Mutations in a nanobody modelled against a bacterial 4-hydroxybenzoyl-CoA thioesterase

Target thioesterase sequence: MKIVHHANYVRYLELARVAWMDEHDRPYRAYVAEGLHFATIRVEVDYRRSAAFDDVLEIATWMEWVRGASLRMSYAIHREGEVLAVAATEHAMVDESGRPRRIPKDRRDALATRALSRRQGA

Starting nanobody sequence: QVKLEESGGGLVQAGGSLRLSCAASGSTLNIRIMGWFRQAPGKEREFVADIGLKRNRTYYADSVKGRFTIYRDNYKNTVYLQMNSLKPEDTAVYYCNAYDKKTGKDYWGQGTQVTVSS

Computed backbone of the complex, before any changes:
């Protein structure tokens, strides 16, 4: 039996976030073109069940919150409807030199409407 | 090049309705998101609503949720903003915005004035 190592989920989270941005905001490269990057500052993974190599995984992805210079994404990793892991990542905006920057206001305002205020409030 | 033309602004009494239209023309093949921002005198421009043209996902600012509806023409790059139950605080210049995924650029219309009298 093959087991997916937990480091693989971190790579999948990055791909899921990039796909989420492409669907719901601007693609990540649009920020890069303006000299802006989302630096990962926190990764949380709660492993619940093992996955096998070659499993087809579905990753539910949503934005928890966005602030002036940072945002949090949440993830649920499924196999055929069964939750294998839940995760979250936090990202800060930086320029090419790694200096902190604010998320551009028009982008931040639009992103705030994508942030789901489920049980956790506004 | 993408060109955005807004229409439908005007003067209306509080509680009334208006429908804004934004038509995108030119090289529109890669327009992925269209939406509306507004700017009142002396204030920063703020997000109102947008719609993803692939799956028609819609998002609204809290201040307009339940009163405004964004929708698009199925066969054109035209979006509409139906504004109901208008309030004096909705008075602003409304700008259409479109995002082109190929160029990575945002395009902006010239703006249309909406004035809600009390």
């Amino acid at each position: 039996m093959k087991i997916v190592h937990h480091a693989n989920y971190v790579r999948y989270l990055e791909l899921a976030r990039v796909a989420w941005m492409d669907e719901h905001d601007r693609p990540y490269r649009a920020y890069v073109a303006e000299g802006l990057h989302f630096a990962t500052i926190r990764v949380e993974v709660d492993y619940r069940r093992s996955a096998a190599f070659d499993d087809v995984l579905e990753i539910a992805t949503w934005m928890e919150w966005v602030r002036g210079a940072s945002l949090r994404m949440s993830y649920a990793i499924h196999r055929e409807g069964e939750v294998l892991a839940v995760a979250a990542t936090e990202h800060a905006m930086v320029d090419e030199s790694g200096r902190p920057r604010r998320i551009p206001k028009d982008r931040r305002d639009a992103l705030a409407t994508r942030a789901l205020s489920r049980r956790q409030g506004a | 090049q993408v060109k955005l033309e807004e229409s439908g602004g005007g003067l209306v009494q509080a509680g009334g309705s208006l429908r804004l239209s934004c038509a995108a023309s030119g090289s529109t093949l890669n327009i992925r998101i269209m939406g509306w921002f507004r700017q009142a005198p002396g204030k920063e421009r703020e997000f109102v609503a947008d719609i993803g043209l692939k799956r028609n996902r819609t998002y609204y600012a809290d201040s307009v949720k339940g009163r405004f509806t964004i929708y698009r023409d199925n066969y054109k790059n035209t979006v509409y903003l139906q504004m109901n139950s208008l309030k004096p605080e909705d008075t602003a210049v409304y700008y259409c915005n479109a995002y082109d995924k190929k160029t990575g650029k945002d395009y902006w219309g010239q703006g249309t004035q909406v004035t809600v009298s009390s």

The site was largely helical and rich in charge, spanning target residues 22 to 34, including loop residues Arg26 and Pro27, and a second stretch from Lys105 to Arg118. The starting binder met it mainly with CDR2, CDR3 and framework side chains. All structures and outcomes were computational predictions, not laboratory measurements.

Residues were numbered sequentially along each chain, not by an antibody scheme. All mutations were in the binder. Each candidate was built on and compared with the template, the best design up to that point, beginning with the starting nanobody.

(1) Lysine in place of Arg55 (CDR2), with phenylalanine in place of Tyr99 (CDR3), likely favored complex formation. Lys55 kept the salt bridge to target Glu23 but not arginine's packing against it. Phe99, lacking the hydroxyl, still lay against target Arg26 and Pro27, though not Ala30, and binder Ile33 lost its packing on target Asp25. These contacts did not explain the gain. The candidate became the template.

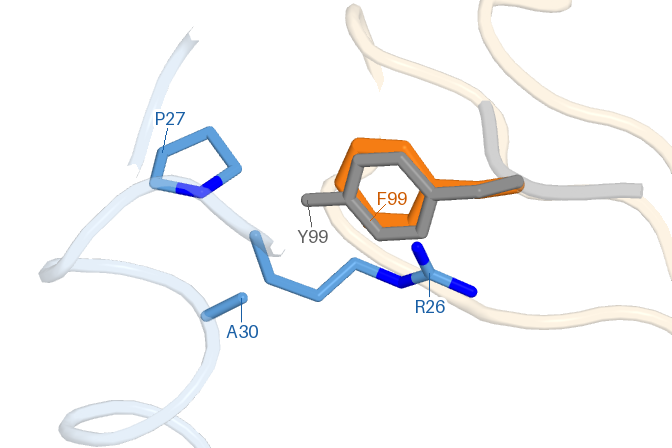
Phenylalanine in place of Tyr99, with the old side chain in gray, the new one in orange and target Arg26, Pro27 and Ala30 in blue. Only one of the repeated predictions is pictured each time, with dashes for its possible hydrogen bonds; some don't hold up in repeat predictions, and the text doesn't count them.

(2) With histidine in place of Arg57 (CDR2) and proline in place of Asp106 (CDR3), predicted binding was weaker than for the template. His57 rested against target Glu23 and His24 without arginine's salt bridge to Glu23, and Pro106 gave up the bridge to target Arg26. Binder Lys101 also lost a backbone hydrogen bond to target Arg29. New contacts elsewhere, including a bridge from binder Asp50 to target Arg26, apparently did not compensate. The template was kept.

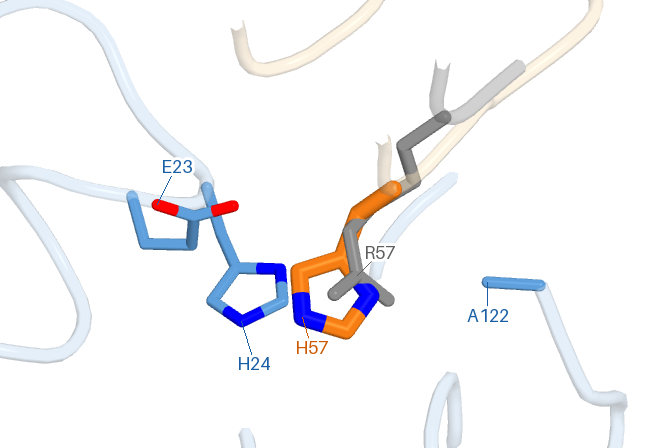
Histidine in place of Arg57, with target Glu23 and His24.

(3) Glutamate in place of Ile33 (CDR1) and tryptophan in place of Tyr59 (CDR2) were predicted to leave the binder far less able to bind. No reliable complex emerged. Ile33 had only grazed target Asp25 and Arg26, whereas Tyr59 had hydrogen-bonded to target His24 and packed against Thr113 and Arg114. An acid near target Asp25 or a bulkier ring without the hydroxyl could each have been responsible. Both were discarded.

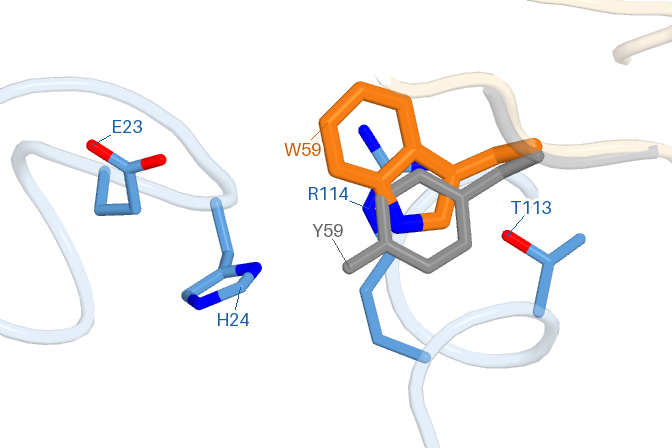
Tryptophan in place of Tyr59, overlaid on the template's pose, with target His24, Thr113 and Arg114.

(4) With arginine in place of Lys54 (CDR2), the modelled binder appeared to bind about as tightly. Lysine had made no persistent contact, while arginine formed a salt bridge to target Glu23. That acid was already paired with binder Lys32's predecessor-position arginine, Lys55 and Arg57, so another partner may have added little. The template was unchanged.

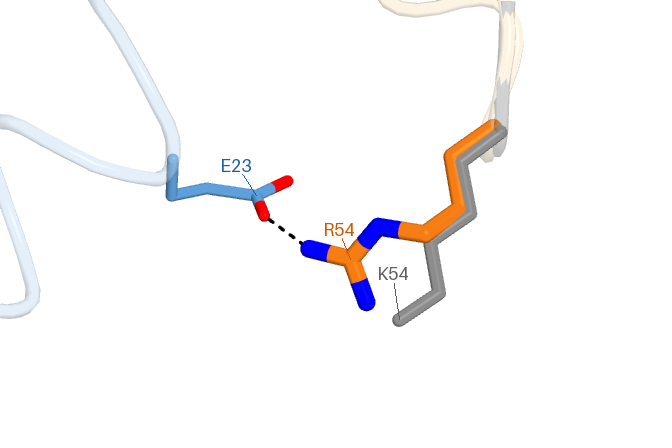
Arginine in place of Lys54, with target Glu23.

(5) With valine in place of Ile33 and leucine in place of Lys101 (CDR3), computed affinity roughly matched the template's. The shorter valine lost isoleucine's marginal contacts. Leu101 exchanged a backbone hydrogen bond to target Arg29 for packing on Pro27, and binder Asn97 lost its hydrogen bond to target Arg26. The nonpolar contact may have offset these losses. Neither mutation was retained.

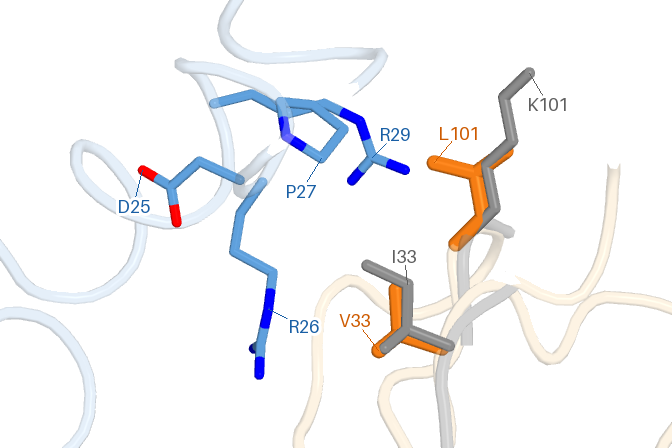
Leucine in place of Lys101 and valine in place of Ile33, with target Asp25, Arg26, Pro27 and Arg29.

(6) Leucine in place of Ile31 and lysine in place of Arg32, both in CDR1, likely favored complex formation. Position 31 had no lasting target contact before or after. Arg32 had paired with target Glu23, but Lys32 formed a salt bridge to target Asp22 and a hydrogen bond to its backbone. Spreading positive charge over both acids plausibly helped, although the mutations were not examined separately. Both entered the template.

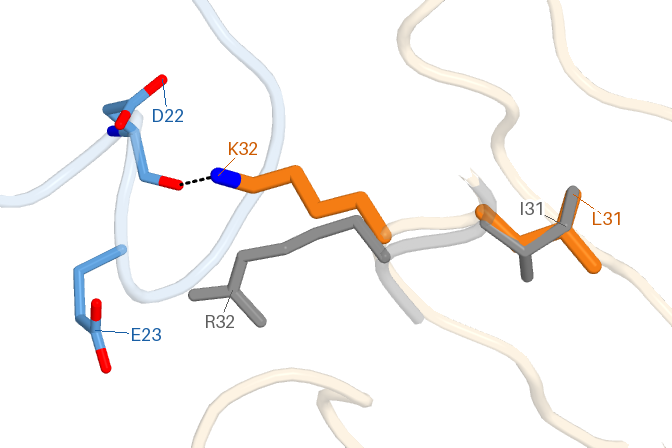
Lysine in place of Arg32 and leucine in place of Ile31, with target Asp22 and Glu23.

(7) With arginine in place of Asp50 (CDR2), predicted binding was much weaker, and the binder could not be placed with confidence. Asp50 had formed a salt bridge to target Arg114. Reversing the charge presumably turned attraction into repulsion, besides adding bulk. Aspartate was retained.

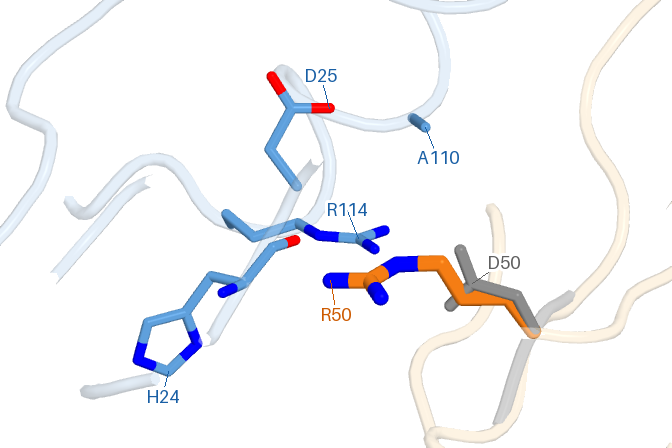
Arginine in place of Asp50, overlaid on the template's pose, with target His24, Asp25, Ala110 and Arg114.

(8) Aspartate in place of Ile33 and arginine in place of Lys55 were predicted to leave the binder far less able to bind, with no dependable pose. Ile33 had brushed target Arg26, and Lys55 had bridged to target Glu23. Because arginine had made that same bridge in the starting design, the acid at position 33 was the likelier cause. The template stood.

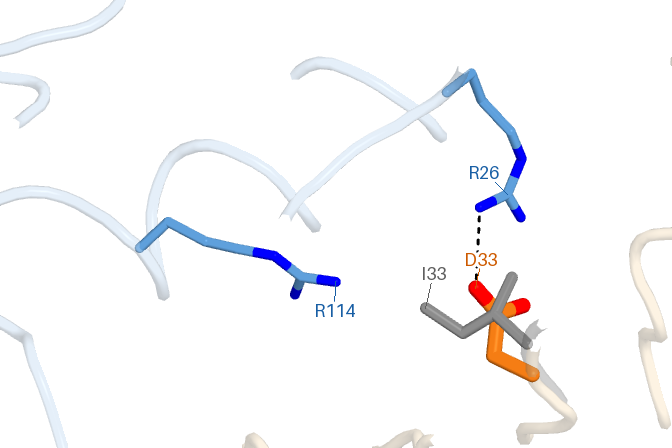
Aspartate in place of Ile33, with target Arg26 and Arg114.

(9) With tyrosine in place of Ile33 and glycine in place of Asn56 (CDR2), the modelled binder appeared to bind much less tightly. Its position on the target became uncertain. Ile33 had made little contact and Asn56 no steady one, so lost contacts offered no explanation. The ring may have crowded the interface, or glycine may have loosened CDR2. Neither was adopted.

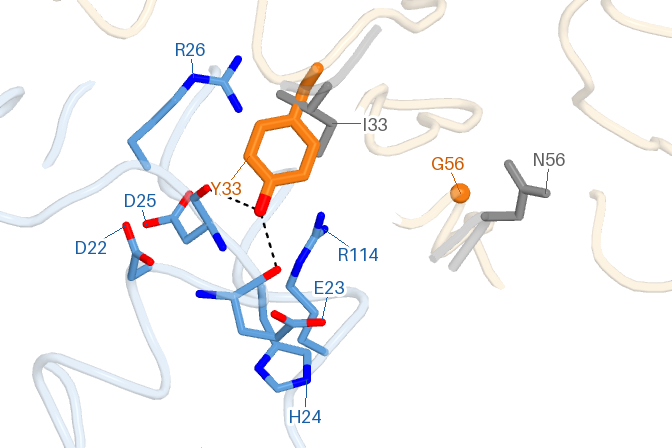
Tyrosine in place of Ile33 and glycine in place of Asn56, with target residues Asp22 through Arg26 and Arg114.

(10) With asparagine in place of Asp50, computed affinity fell sharply, and no convincing complex was obtained. Asparagine is close to aspartate in size but cannot form the salt bridge to target Arg114. Together with candidate 7, this suggested that the negative charge itself mattered. The template was kept.

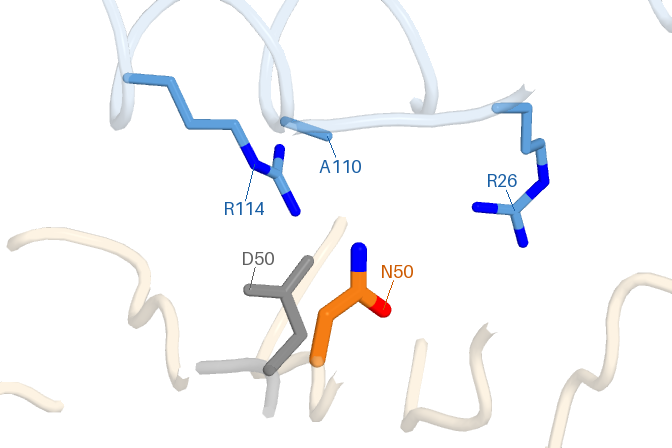
Asparagine in place of Asp50, with target Arg26, Ala110 and Arg114.

(11) Glutamate in place of Asp106 likely disfavored complex formation strongly. It kept the salt bridge to target Arg26 and added one to Arg107, but lay near the like-charged target Glu34. In the framework, binder Arg45 lost its backbone hydrogen bond to target Lys105 and approached target Arg107, also a like charge, while binder Trp108 lost its packing on the target's own Asp106. The longer side chain may thus have disturbed the neighboring interface. It was not carried forward.

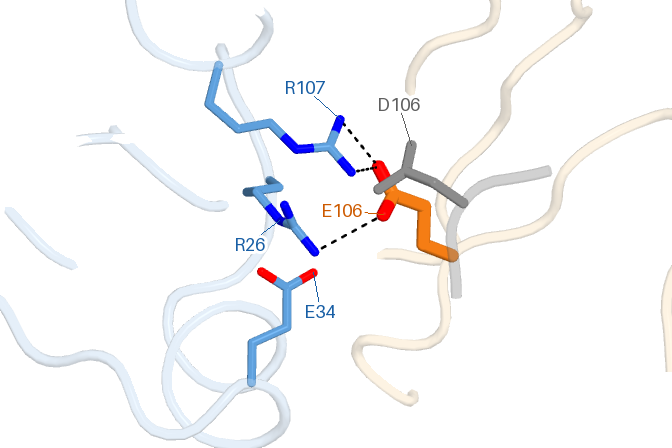
Glutamate in place of binder Asp106, with target Arg26, Glu34 and Arg107.

(12) With tyrosine in place of Asp106, predicted binding was much weaker than for the template. The ring packed against target Arg26 and Arg107 and hydrogen-bonded to the latter, and binder Glu44 gained a salt bridge to target Lys105. However, target Arg26 lost both its bridge to position 106 and its hydrogen bond from binder Asn97. Packing seemed a poor substitute for these polar partners, and aspartate stayed.

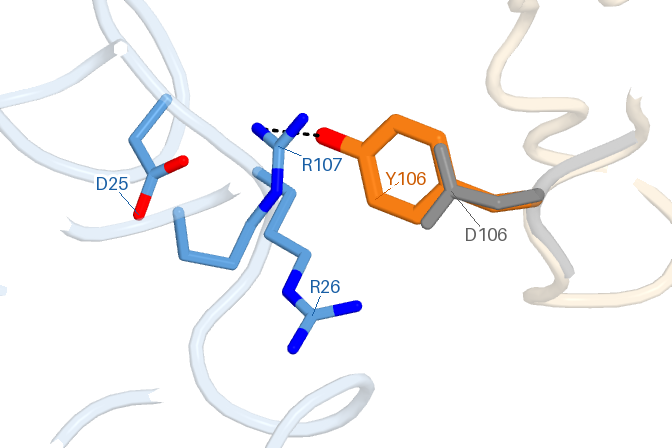
Tyrosine in place of binder Asp106, with target Asp25, Arg26 and Arg107.

(13) Asparagine in place of Lys55 and arginine in place of Tyr59 were predicted to leave the binder far less able to bind. No trustworthy pose resulted. The first removed the charge that had paired with target Glu23. The second replaced the ring that had engaged target His24, Thr113 and Arg114 with a cation that Arg114 might repel. Their effects could not be separated, and both were dropped.

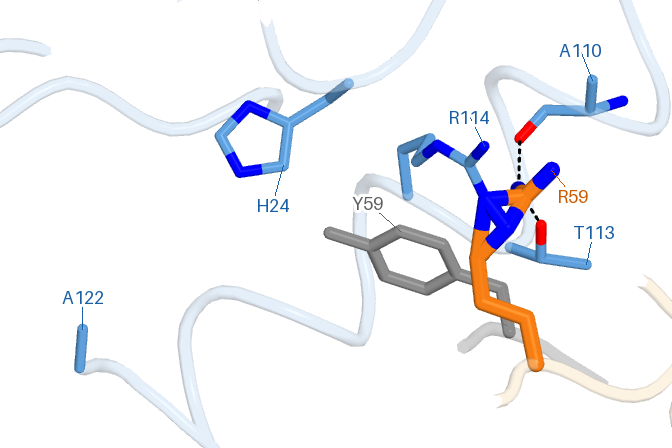
Arginine in place of Tyr59, with target His24, Ala110, Thr113 and Arg114.

(14) With glutamine in place of Arg57 and aspartate in place of Phe99, the modelled binder appeared to bind much less tightly. Gln57 hydrogen-bonded to the backbone of target Glu23, without arginine's salt bridge or packing on His24. Phe99 had covered target Arg26, Pro27 and Ala30 in this template, whereas Asp99 bridged to target Arg107. That pair and another between binder Glu44 and target Lys105 seemingly could not replace the lost contacts. The template was unchanged.

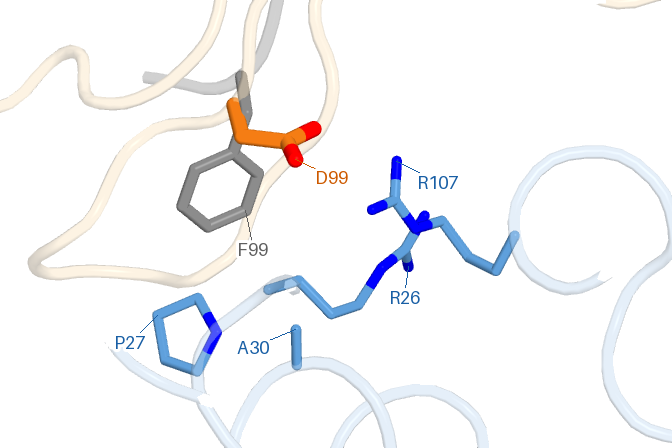
Aspartate in place of Phe99, with target Arg26, Pro27, Ala30 and Arg107.

(15) With phenylalanine in place of Asp106, computed affinity decreased greatly, and the binding pose was unresolved. Phenylalanine could offer neither aspartate's salt bridge to target Arg26 nor the hydrogen bond tyrosine had made. Alongside the proline, glutamate and tyrosine candidates, this pointed to a preference for a short acid. Aspartate was retained.

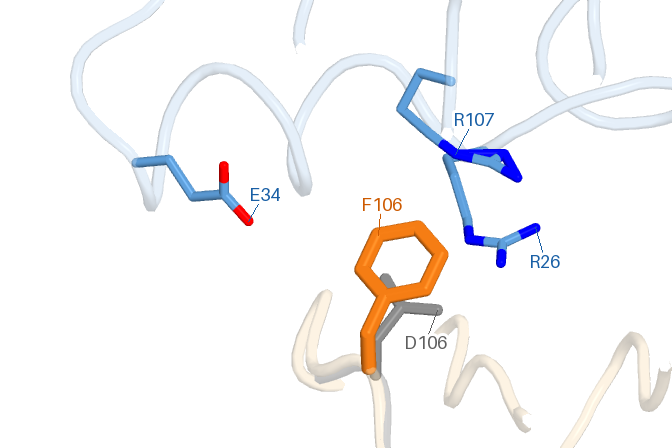
Phenylalanine in place of binder Asp106, overlaid on the template's pose, with target Arg26, Glu34 and Arg107.

(16) Phenylalanine in place of Leu29 (CDR1), with isoleucine in place of Arg57, likely disfavored complex formation. Neither residue at position 29 contacted the target consistently. Ile57 only skimmed target Glu23 and His24, losing arginine's salt bridge and packing. As with histidine and glutamine, loss of the long cation was a plausible cause, although it was never mutated alone. The template stood.

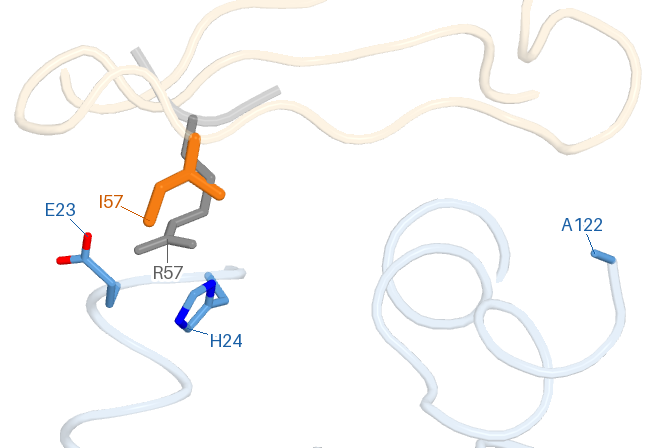
Isoleucine in place of Arg57, with target Glu23 and His24.

(17) With asparagine in place of Tyr59 and leucine in place of Asn97 (CDR3), predicted binding was much weaker, and no credible complex formed. Asparagine was probably too short to span target His24, Thr113 and Arg114 as tyrosine had, and leucine's side chain could not hydrogen-bond to target Arg26. Either change might have sufficed. Neither was kept.

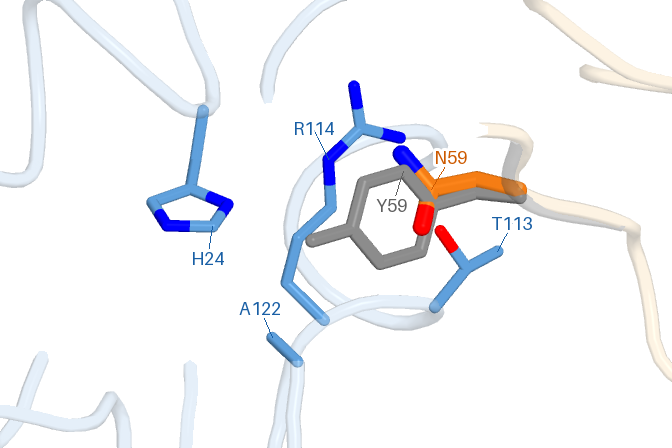
Asparagine in place of Tyr59, overlaid on the template's pose, with target His24, Thr113 and Arg114.

(18) Leucine in place of Gly104 (CDR3) was predicted to leave the binder better able to bind. Glycine, having no side chain, had scarcely reached target Ala30, whereas leucine packed against target Arg29. Arginine's long hydrocarbon stem can accommodate a nonpolar neighbor, so leucine probably added buried surface without sacrificing a polar partner. The mutation was carried forward.

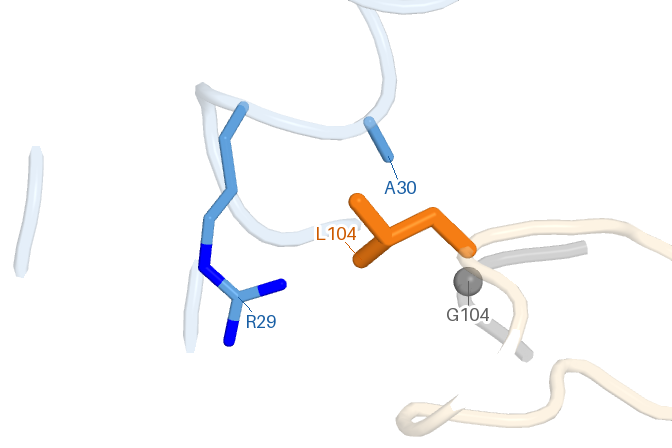
Leucine in place of Gly104, with target Arg29 and Ala30.

Candidate 18 was the best design overall, carrying Leu31, Lys32, Lys55, Phe99 and Leu104. Its interface was modelled with confidence, and its predicted binding was far better than that of the starting nanobody.

Final nanobody sequence: QVKLEESGGGLVQAGGSLRLSCAASGSTLNLKIMGWFRQAPGKEREFVADIGLKKNRTYYADSVKGRFTIYRDNYKNTVYLQMNSLKPEDTAVYYCNAFDKKTLKDYWGQGTQVTVSS

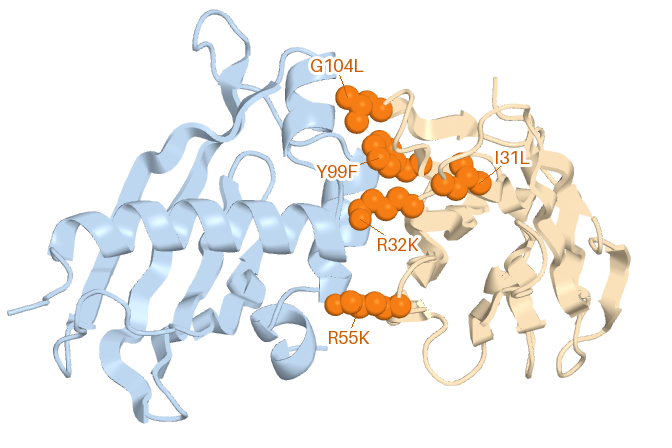
The final complex, with the target in pale blue, the binder in pale orange and side chains that differ from the start as orange spheres.

For this target, the predictions favored precisely placed complementary charges. The clearest preferences were for aspartate at binder positions 50 and 106, facing target Arg114 and Arg26, respectively. Paired mutations suggested a need for cations opposite the target's acids: Lys32 at Asp22, and Lys55 and Arg57 at Glu23. They also supported tyrosine at position 59, against target His24, Thr113 and Arg114.

Nonpolar packing was favored around target Arg26, Pro27, Arg29 and Ala30, supplied by binder Phe99 and Leu104, with Asn97 hydrogen-bonding to Arg26. Framework residues Phe37, Glu44, Arg45, Phe47 and Trp108, which were never varied, covered the target helix from Lys105 to Thr113.

The predictions argued against neutralizing or reversing binder Asp50 and against lengthening or replacing binder Asp106. Less directly, they disfavored removing Arg57 or the rings at positions 59 and 99, and putting an acid or a large ring at position 33, where isoleucine or valine was tolerated. Extra salt bridges alone brought no dependable gain; the models favored added contact that left the existing pairs intact.